The binder covers a patch of bacterial ferredoxin formed by loops and neighboring helices, where glycines leave the backbone exposed among small and nonpolar side chains. Ferredoxins are small iron-sulfur proteins that carry electrons. The binder is a nanobody, and both chains are numbered sequentially, without an antibody numbering scheme. Every binding effect described here, like every structure, is computed rather than measured.

Target sequence: MSEEVQAKKIVVDQDICIGCGGCVSVAPDYFELNDEGKSVVIKEYNESDQKLIEEAITACPVQAISLE

Starting nanobody sequence: QVQLVESGGGVVQAGGSLRLSCAASGSIAHILYMAWYRQAPGNVRRLVAAIVMDHGNTNYEDSVRGRFTISRDNAENTVSLQMNSLKPEDTAIYYCNVGYIDAYYGRFADSWGQGTQVTVSS

Structure prediction before any mutation:
Amino acid sequence: MSEEVQAKKIVVDQDICIGCGGCVSVAPDYFELNDEGKSVVIKEYNESDQKLIEEAITACPVQAISLE
Amino acid sequence: QVQLVESGGGVVQAGGSLRLSCAASGSIAHILYMAWYRQAPGNVRRLVAAIVMDHGNTNYEDSVRGRFTISRDNAENTVSLQMNSLKPEDTAIYYCNVGYIDAYYGRFADSWGQGTQVTVSS
Repeated sequence: MSEEVQAKKIVVDQDICIGCGGCVSVAPDYFELNDEGKSVVIKEYNESDQKLIEEAITACPVQAISLE
Repeated sequence: QVQLVESGGGVVQAGGSLRLSCAASGSIAHILYMAWYRQAPGNVRRLVAAIVMDHGNTNYEDSVRGRFTISRDNAENTVSLQMNSLKPEDTAIYYCNVGYIDAYYGRFADSWGQGTQVTVSS
């Protein structure tokens, strides 16, 4: 269970995403490309994976991914 | 292990054009994207344009849309930025960036060029 006071959520902006595949390559358990070639989230954020998700965010050149 | 070779910067009059080029080499299994960023004095480095190497989808900063064109050459692992109708506000150091799958580890990595100065005089 997450110990965080406020649960964070991974969000991919579908308008900004260009389908580069960087986030999928970094964190394949969390992201996949949909039929439109855009990244979608497939797993709820687990804070034990914070570093991995930050790497996936950085892998996106258009900054389509955030933690809210 | 990945080297980026940038070229094409320089000094140009407002309204002029420049073409930047960047070639990636080294331990690369697959290139995912290539991009150009720029950094003006006193500012953070910001994305100018990006291109997905497999299918060619692009993204442009609003201020360059319609004036700049990013293009790729998959055979040469090269990205180019054609910059037309240049304005003094485009003055910055331009950096090439590549996101790729490393051939040795099979994992995502990225690399940056050393930067090339573009100066647009009024």

At the start, the binder's CDR1 residue Tyr33 rests on target Cys20 and Pro61. In CDR2, Val52, His55, Asn57 and Asn59 together cover target Ile18, Gly19, Cys20 and Val62, while Phe108 of CDR3 meets target Gly22, Val26 and Ala59. From the framework, Tyr37 hydrogen-bonds to the backbone of target Pro61, and Leu47 lies against target Val62. Each design is made from, and compared with, the best one so far, called the working design.

## Design 1: position 52

With alanine in place of Val52, the nanobody is predicted to bind better. Valine contacts target Ile18, Gly19 and Cys20. Alanine keeps Ile18 and Cys20 but gives up Gly19, and binder His55 loses its hydrogen bond to the Gly19 backbone. These losses do not explain the gain, though a smaller side chain may let the target loop settle more comfortably. The replacement is carried forward.

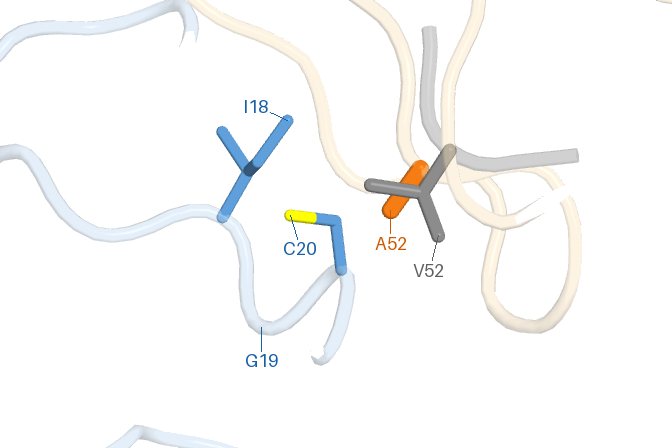
Alanine (new side chain, orange) in place of Val52 (old side chain, gray), with target Ile18, Gly19 and Cys20 in blue. Only one of the repeated predictions is pictured each time, with dashes for its possible hydrogen bonds; the text follows the consensus of the predictions, so the two can differ.

## Design 2: position 52

Leucine in place of Ala52 makes predicted binding far weaker. Alanine fits against target Ile18 and Cys20, whereas the leucine variant yields no reliable model of the complex. A plausible reading is that the space is too tight for a larger branched side chain. Ala52 stays.

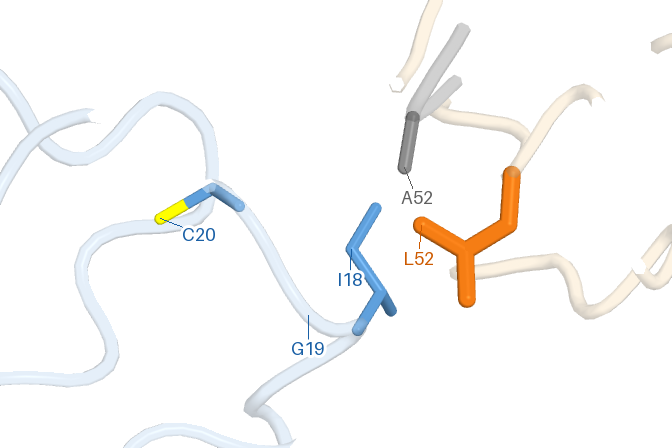
Leucine in place of Ala52, beside target Ile18, Gly19 and Cys20.

## Design 3: position 52

Lysine in place of Ala52 is computed to be highly unfavorable. The binder cannot be placed with confidence, so the new contacts are unknown. Lysine would bring both length and charge to the spot where a methyl group meets target Ile18 and Cys20, and the result again suggests limited room. The working design keeps alanine.

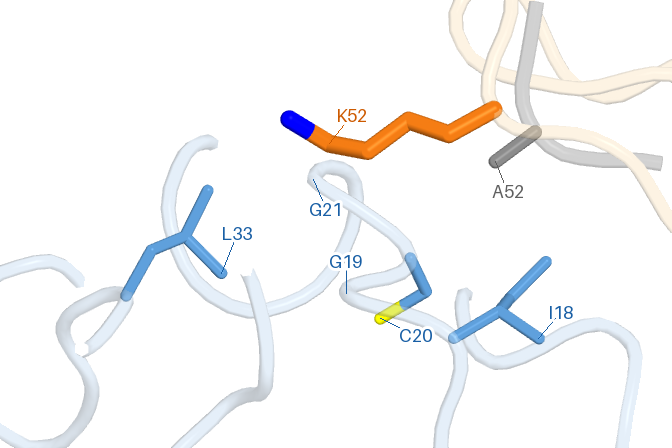
Lysine in place of Ala52, with target Ile18 through Gly21 and Leu33.

## Design 4: position 32

Predicted binding is improved by phenylalanine in place of Leu32. In this CDR1 position, leucine only grazes target Cys20, Gly21, Gly22 and Ser25, while phenylalanine lies firmly against the same stretch. Adjacent glycines offer an open piece of backbone, which a flat ring probably covers better than a branched chain can. Phe32 joins the working design.

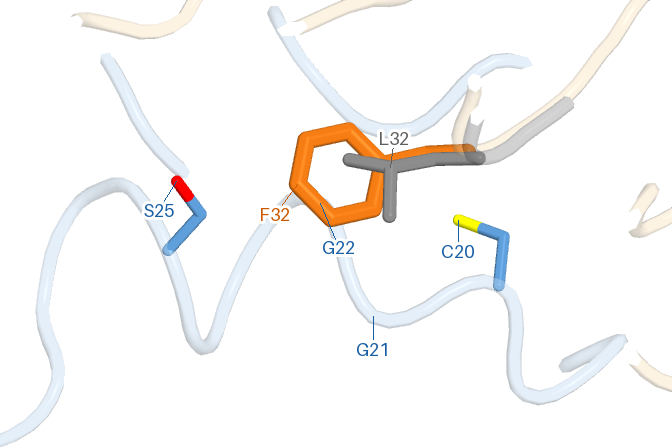
Phenylalanine in place of Leu32, with target Cys20, Gly21, Gly22 and Ser25.

## Design 5: position 32

With glycine in place of Phe32, the design is predicted to bind worse. Of the ring's contacts, only a faint touch on target Cys20 remains, and binder Ala52 also loses its packing on that cysteine. Binder His55 now reaches target Gly37, and Phe108 reaches target Ser25, but these additions apparently cannot make up for the uncovered surface. Phe32 is retained.

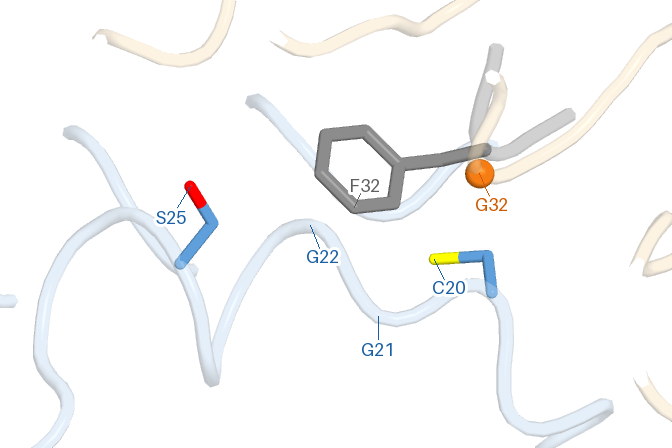
Glycine in place of Phe32, near target Cys20, Gly21, Gly22 and Ser25.

## Design 6: position 33

Threonine in place of Tyr33 greatly reduces predicted binding. Tyrosine spans target Cys20 and Pro61, which belong to separate loops, and with threonine no dependable bound arrangement emerges. The short side chain is probably unable to fill the space the ring occupies. Tyr33 stays.

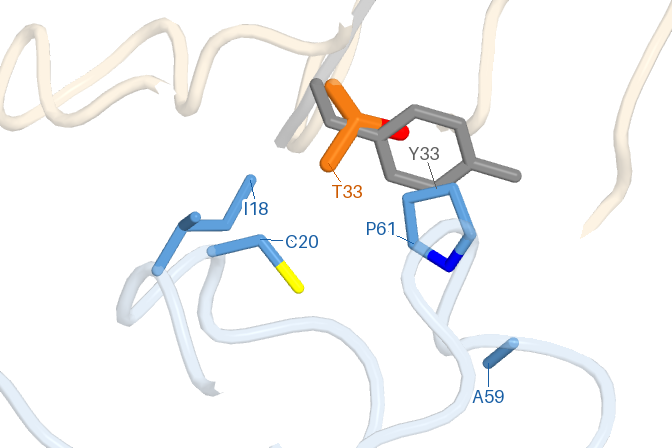
Threonine in place of Tyr33, with target Ile18, Cys20, Ala59 and Pro61.

## Design 7: position 59

Glutamine in place of the binder's Asn59 is computed to be favorable. In the working design, asparagine rests on target Val62. Glutamine preserves that contact and adds hydrogen bonds to the backbone of target Asp15 and Ile16. Both side chains end in an amide, so the likely advantage is the reach of an extra methylene group. Gln59 is carried forward.

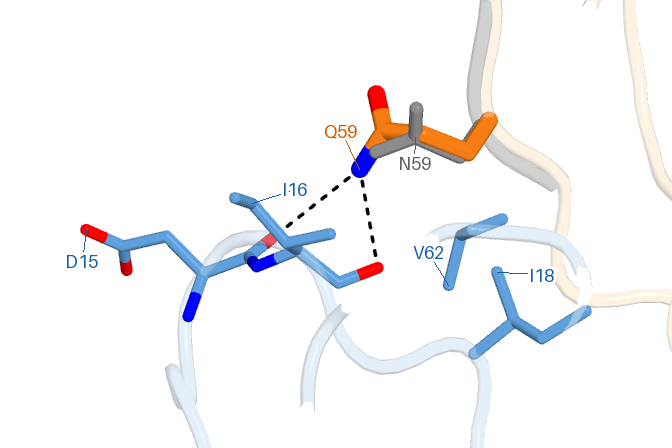
Glutamine in place of Asn59, with target Asp15, Ile16, Ile18 and Val62.

## Design 8: position 58

Predicted binding is essentially unchanged with isoleucine in place of the binder's Thr58. Either residue at this CDR2 position merely brushes target Ile18, so the more hydrophobic side chain seems to find little to bury itself against. The replacement is not adopted.

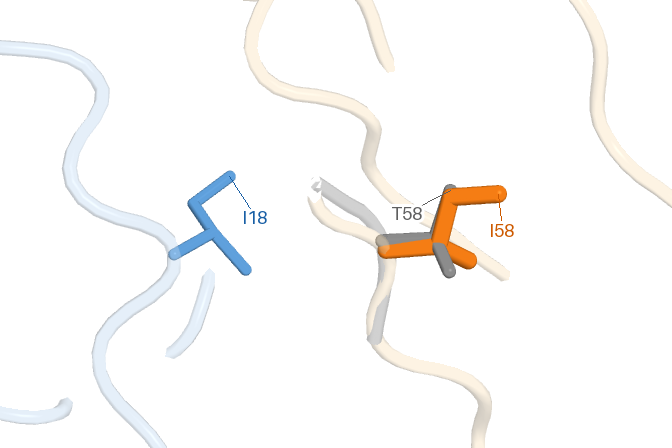
Isoleucine in place of binder Thr58, near target Ile18.

## Design 9: positions 32 and 50

Methionine in place of Phe32, together with leucine in place of Ala50, gives far weaker predicted binding. Beforehand, Phe32 covers target Cys20 through Gly22 and Ser25, and Ala50 of CDR2 sits against target Pro61. Afterward, the model is too uncertain to assign contacts. Losing the ring and crowding the proline are both possible causes, and this design cannot separate them. Neither replacement is kept.

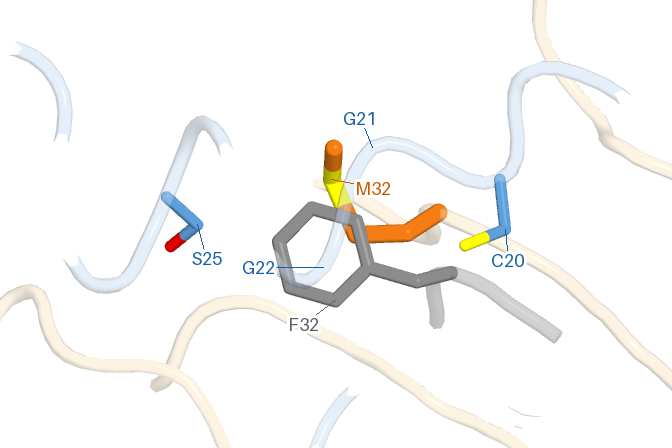
Methionine in place of Phe32, with target Cys20, Gly21, Gly22 and Ser25.

## Design 10: position 32

The design with tyrosine in place of Phe32 is predicted to bind worse. Tyrosine keeps the ring's contacts with target Cys20, Gly21, Gly22 and Ser25 and even adds a hydrogen bond to Ser25, so the contacts alone do not account for the loss. Taking the hydroxyl out of water may cost more than the new bond returns. Phenylalanine remains.

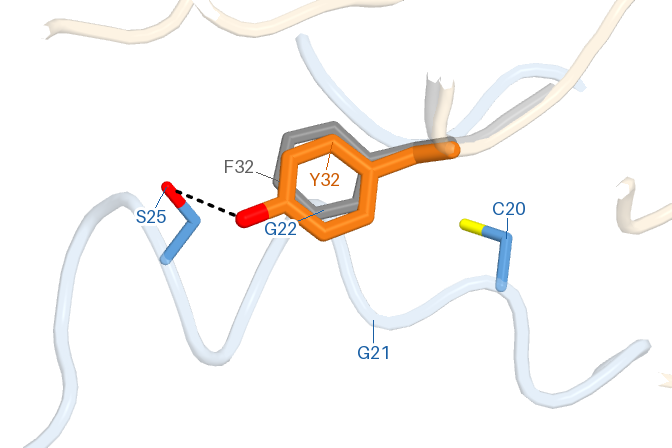
Tyrosine in place of Phe32, beside target Cys20, Gly21, Gly22 and Ser25.

## Design 11: positions 55 and 110

With leucine in place of His55 and methionine in place of Asp110, predicted binding is stronger. Histidine by now only skims target Gly19, whereas leucine lies against both Gly19 and Gly37. In CDR3, aspartate has no lasting contact with the target, and methionine lightly touches the target's Thr58. Nonpolar cover for the glycines may help, as may removing a charge near the interface, but the two effects are not isolated. Both replacements enter the working design.

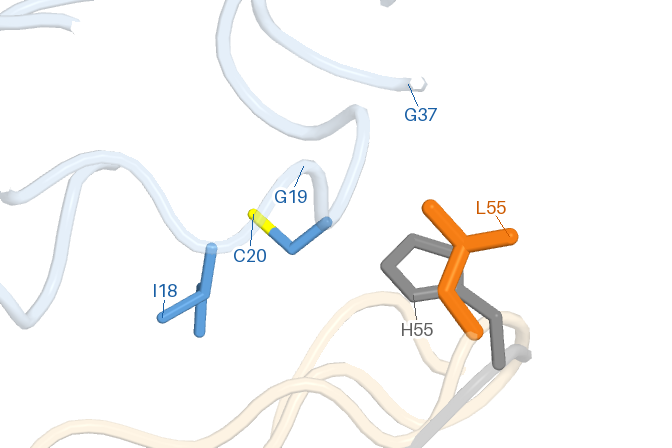
Leucine in place of His55, with target Ile18, Gly19, Cys20 and Gly37.

## Design 12: positions 32 and 55

Combining threonine in place of Phe32 with glutamine in place of Leu55 reduces predicted binding. Threonine holds on to target Cys20 and Gly22 but loses Gly21 and Ser25. Glutamine stays against target Gly37, gives up the packing on Gly19, and hydrogen-bonds to the backbone of both. Binder Gln59 also gains packing on target Ile16 and Ile18. The new interactions seem not to repay the lost nonpolar cover, although either replacement could be responsible. Both are dropped.

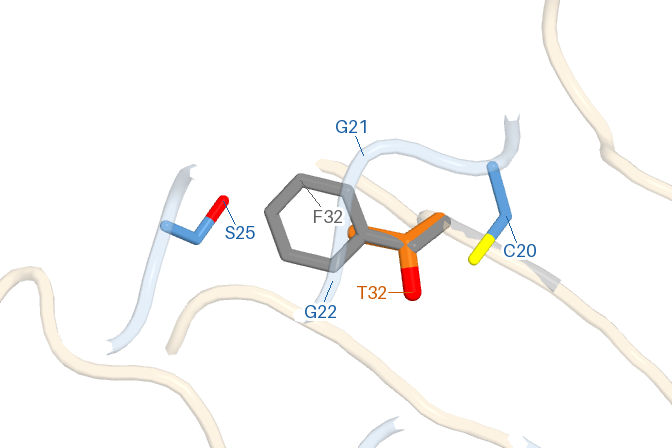
Threonine in place of Phe32, with target Cys20, Gly21, Gly22 and Ser25.

## Design 13: position 58

Isoleucine in place of binder Thr58, now alongside Leu55 and Met110, leaves predicted binding about the same. Contact with target Ile18 is marginal before and after. Neighboring Gln59 settles against target Ile16 and Ile18, with no evident benefit. The working design keeps threonine.

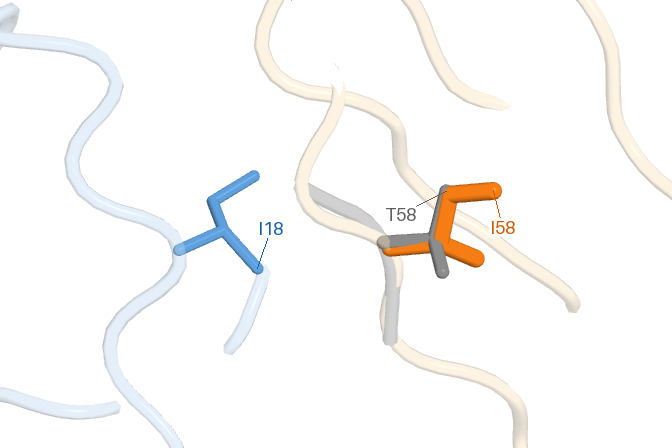
Isoleucine in place of binder Thr58, shown with target Ile18.

## Design 14: position 33

Valine in place of Tyr33 is computed to be strongly unfavorable. Valine still contacts target Cys20 and Pro61, so a change of partners does not explain the drop. Taken with the threonine result, it suggests that a short branched residue, polar or not, is a poor substitute for the broad tyrosine side chain. Tyr33 is retained.

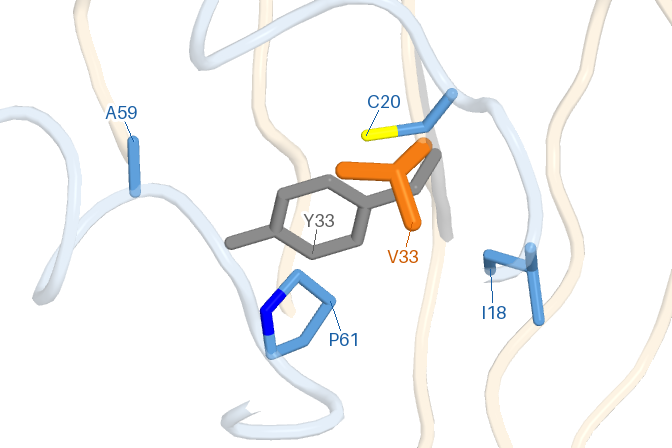
Valine in place of Tyr33, with target Ile18, Cys20, Ala59 and Pro61.

## Design 15: positions 58 and 108

With isoleucine in place of binder Thr58 and tyrosine in place of Phe108, predicted binding is about unchanged. Position 58 still only grazes target Ile18, and binder Gln59 again gains contact with target Ile16 and Ile18. Tyrosine preserves the packing on target Gly22, Val26 and Ala59 and adds a hydrogen bond to the Ala59 backbone. The hydroxyl appears tolerated, without a clear advantage in this pairing. Neither replacement is carried forward.

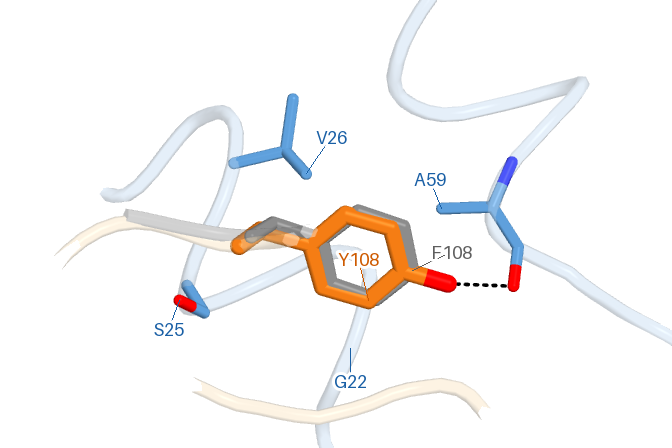
Tyrosine in place of Phe108, with target Gly22, Ser25, Val26 and Ala59.

## Design 16: positions 32 and 108

A design carrying methionine in place of Phe32 and tryptophan in place of Phe108 is predicted to bind worse. Methionine keeps target Cys20 and Gly21 but loses Gly22 and Ser25. Tryptophan meets target Gly22, Val26 and Ala59, as phenylalanine does. Reduced coverage at position 32 is a plausible cause, though a cost from the bulkier ring at 108 cannot be excluded. Both phenylalanines stay.

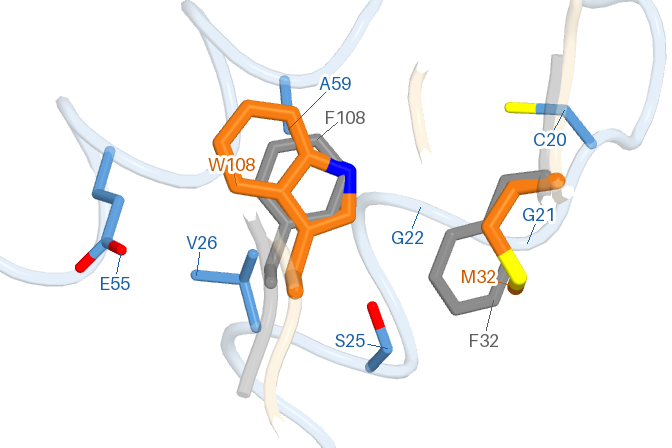
Tryptophan in place of Phe108 and methionine in place of Phe32, with target Cys20 through Gly22, Ser25, Val26, Glu55 and Ala59.

## Design 17: position 58

Arginine in place of binder Thr58 is computed to be roughly neutral. Like threonine, it makes only glancing contact with target Ile18. That polar, hydrophobic and charged residues fare alike suggests that this side chain lies largely outside the interface. Thr58 remains.

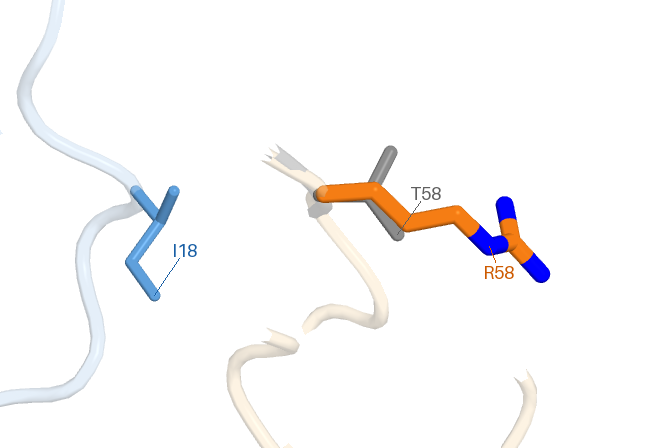
Arginine in place of binder Thr58, near target Ile18.

## Design 18: position 108

Predicted binding is much weaker with proline in place of Phe108. Proline keeps target Val26 and picks up Ser25, but loses Gly22 and Ala59. Its compact ring probably cannot bridge these helical residues as an aromatic ring does, and its constrained backbone may also reshape CDR3. Phe108 is kept.

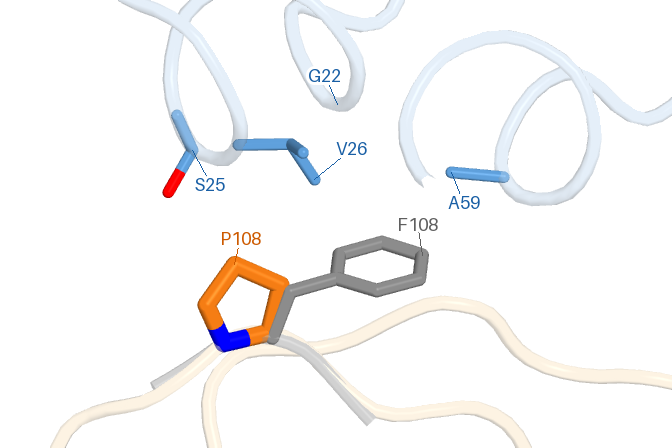
Proline in place of Phe108, with target Gly22, Ser25, Val26 and Ala59.

## The final design and what the target favors

Design 11 is the best overall and is predicted to bind far better than the starting nanobody, with a confidently modelled interface. It has phenylalanine in place of Leu32, alanine in place of Val52, leucine in place of His55, glutamine in place of Asn59 and methionine in place of Asp110.

Final nanobody sequence: QVQLVESGGGVVQAGGSLRLSCAASGSIAHIFYMAWYRQAPGNVRRLVAAIAMDLGNTQYEDSVRGRFTISRDNAENTVSLQMNSLKPEDTAIYYCNVGYIDAYYGRFAMSWGQGTQVTVSS

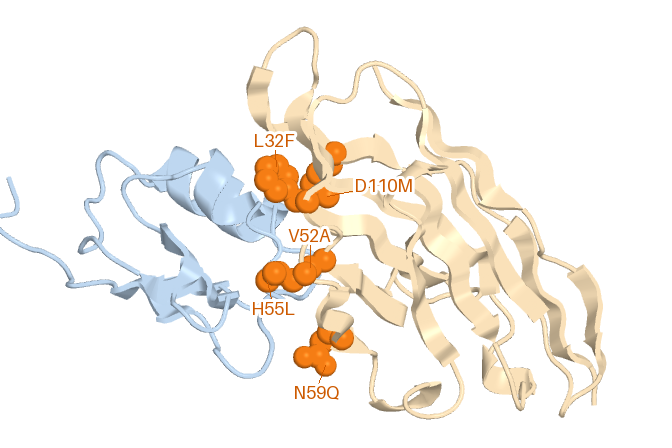
The whole final complex, with the target in pale blue, the binder in pale orange and the side chains that differ from the start as orange spheres.

The predictions favor aromatic binder residues over this glycine-rich surface: Phe32 across target Cys20 through Gly22 and Ser25, Tyr33 on target Cys20 and Pro61, and Phe108 on target Gly22, Val26 and Ala59. Tyrosine appears acceptable at 108 but is disfavored at 32. Beside the rings, they favor a small residue at 52 and possibly at 50, where leucine appears only in a paired design.

They also favor amides that reach the target backbone, with binder Gln59 bonding to Asp15 and Ile16. Leu55, over target Gly19 and Gly37, is favored as a pair with Met110. Binder Asn57, Tyr37 and Leu47 contact target Ile18, Pro61 and Val62 respectively, but their importance is untested, and binder position 58 is indifferent to the replacements tried.

The predictions argue against long or bulky side chains at 52, against giving up the aromatic rings at 32, 33 or 108, and against assuming that an added hydrogen bond will improve a contact that is already well packed.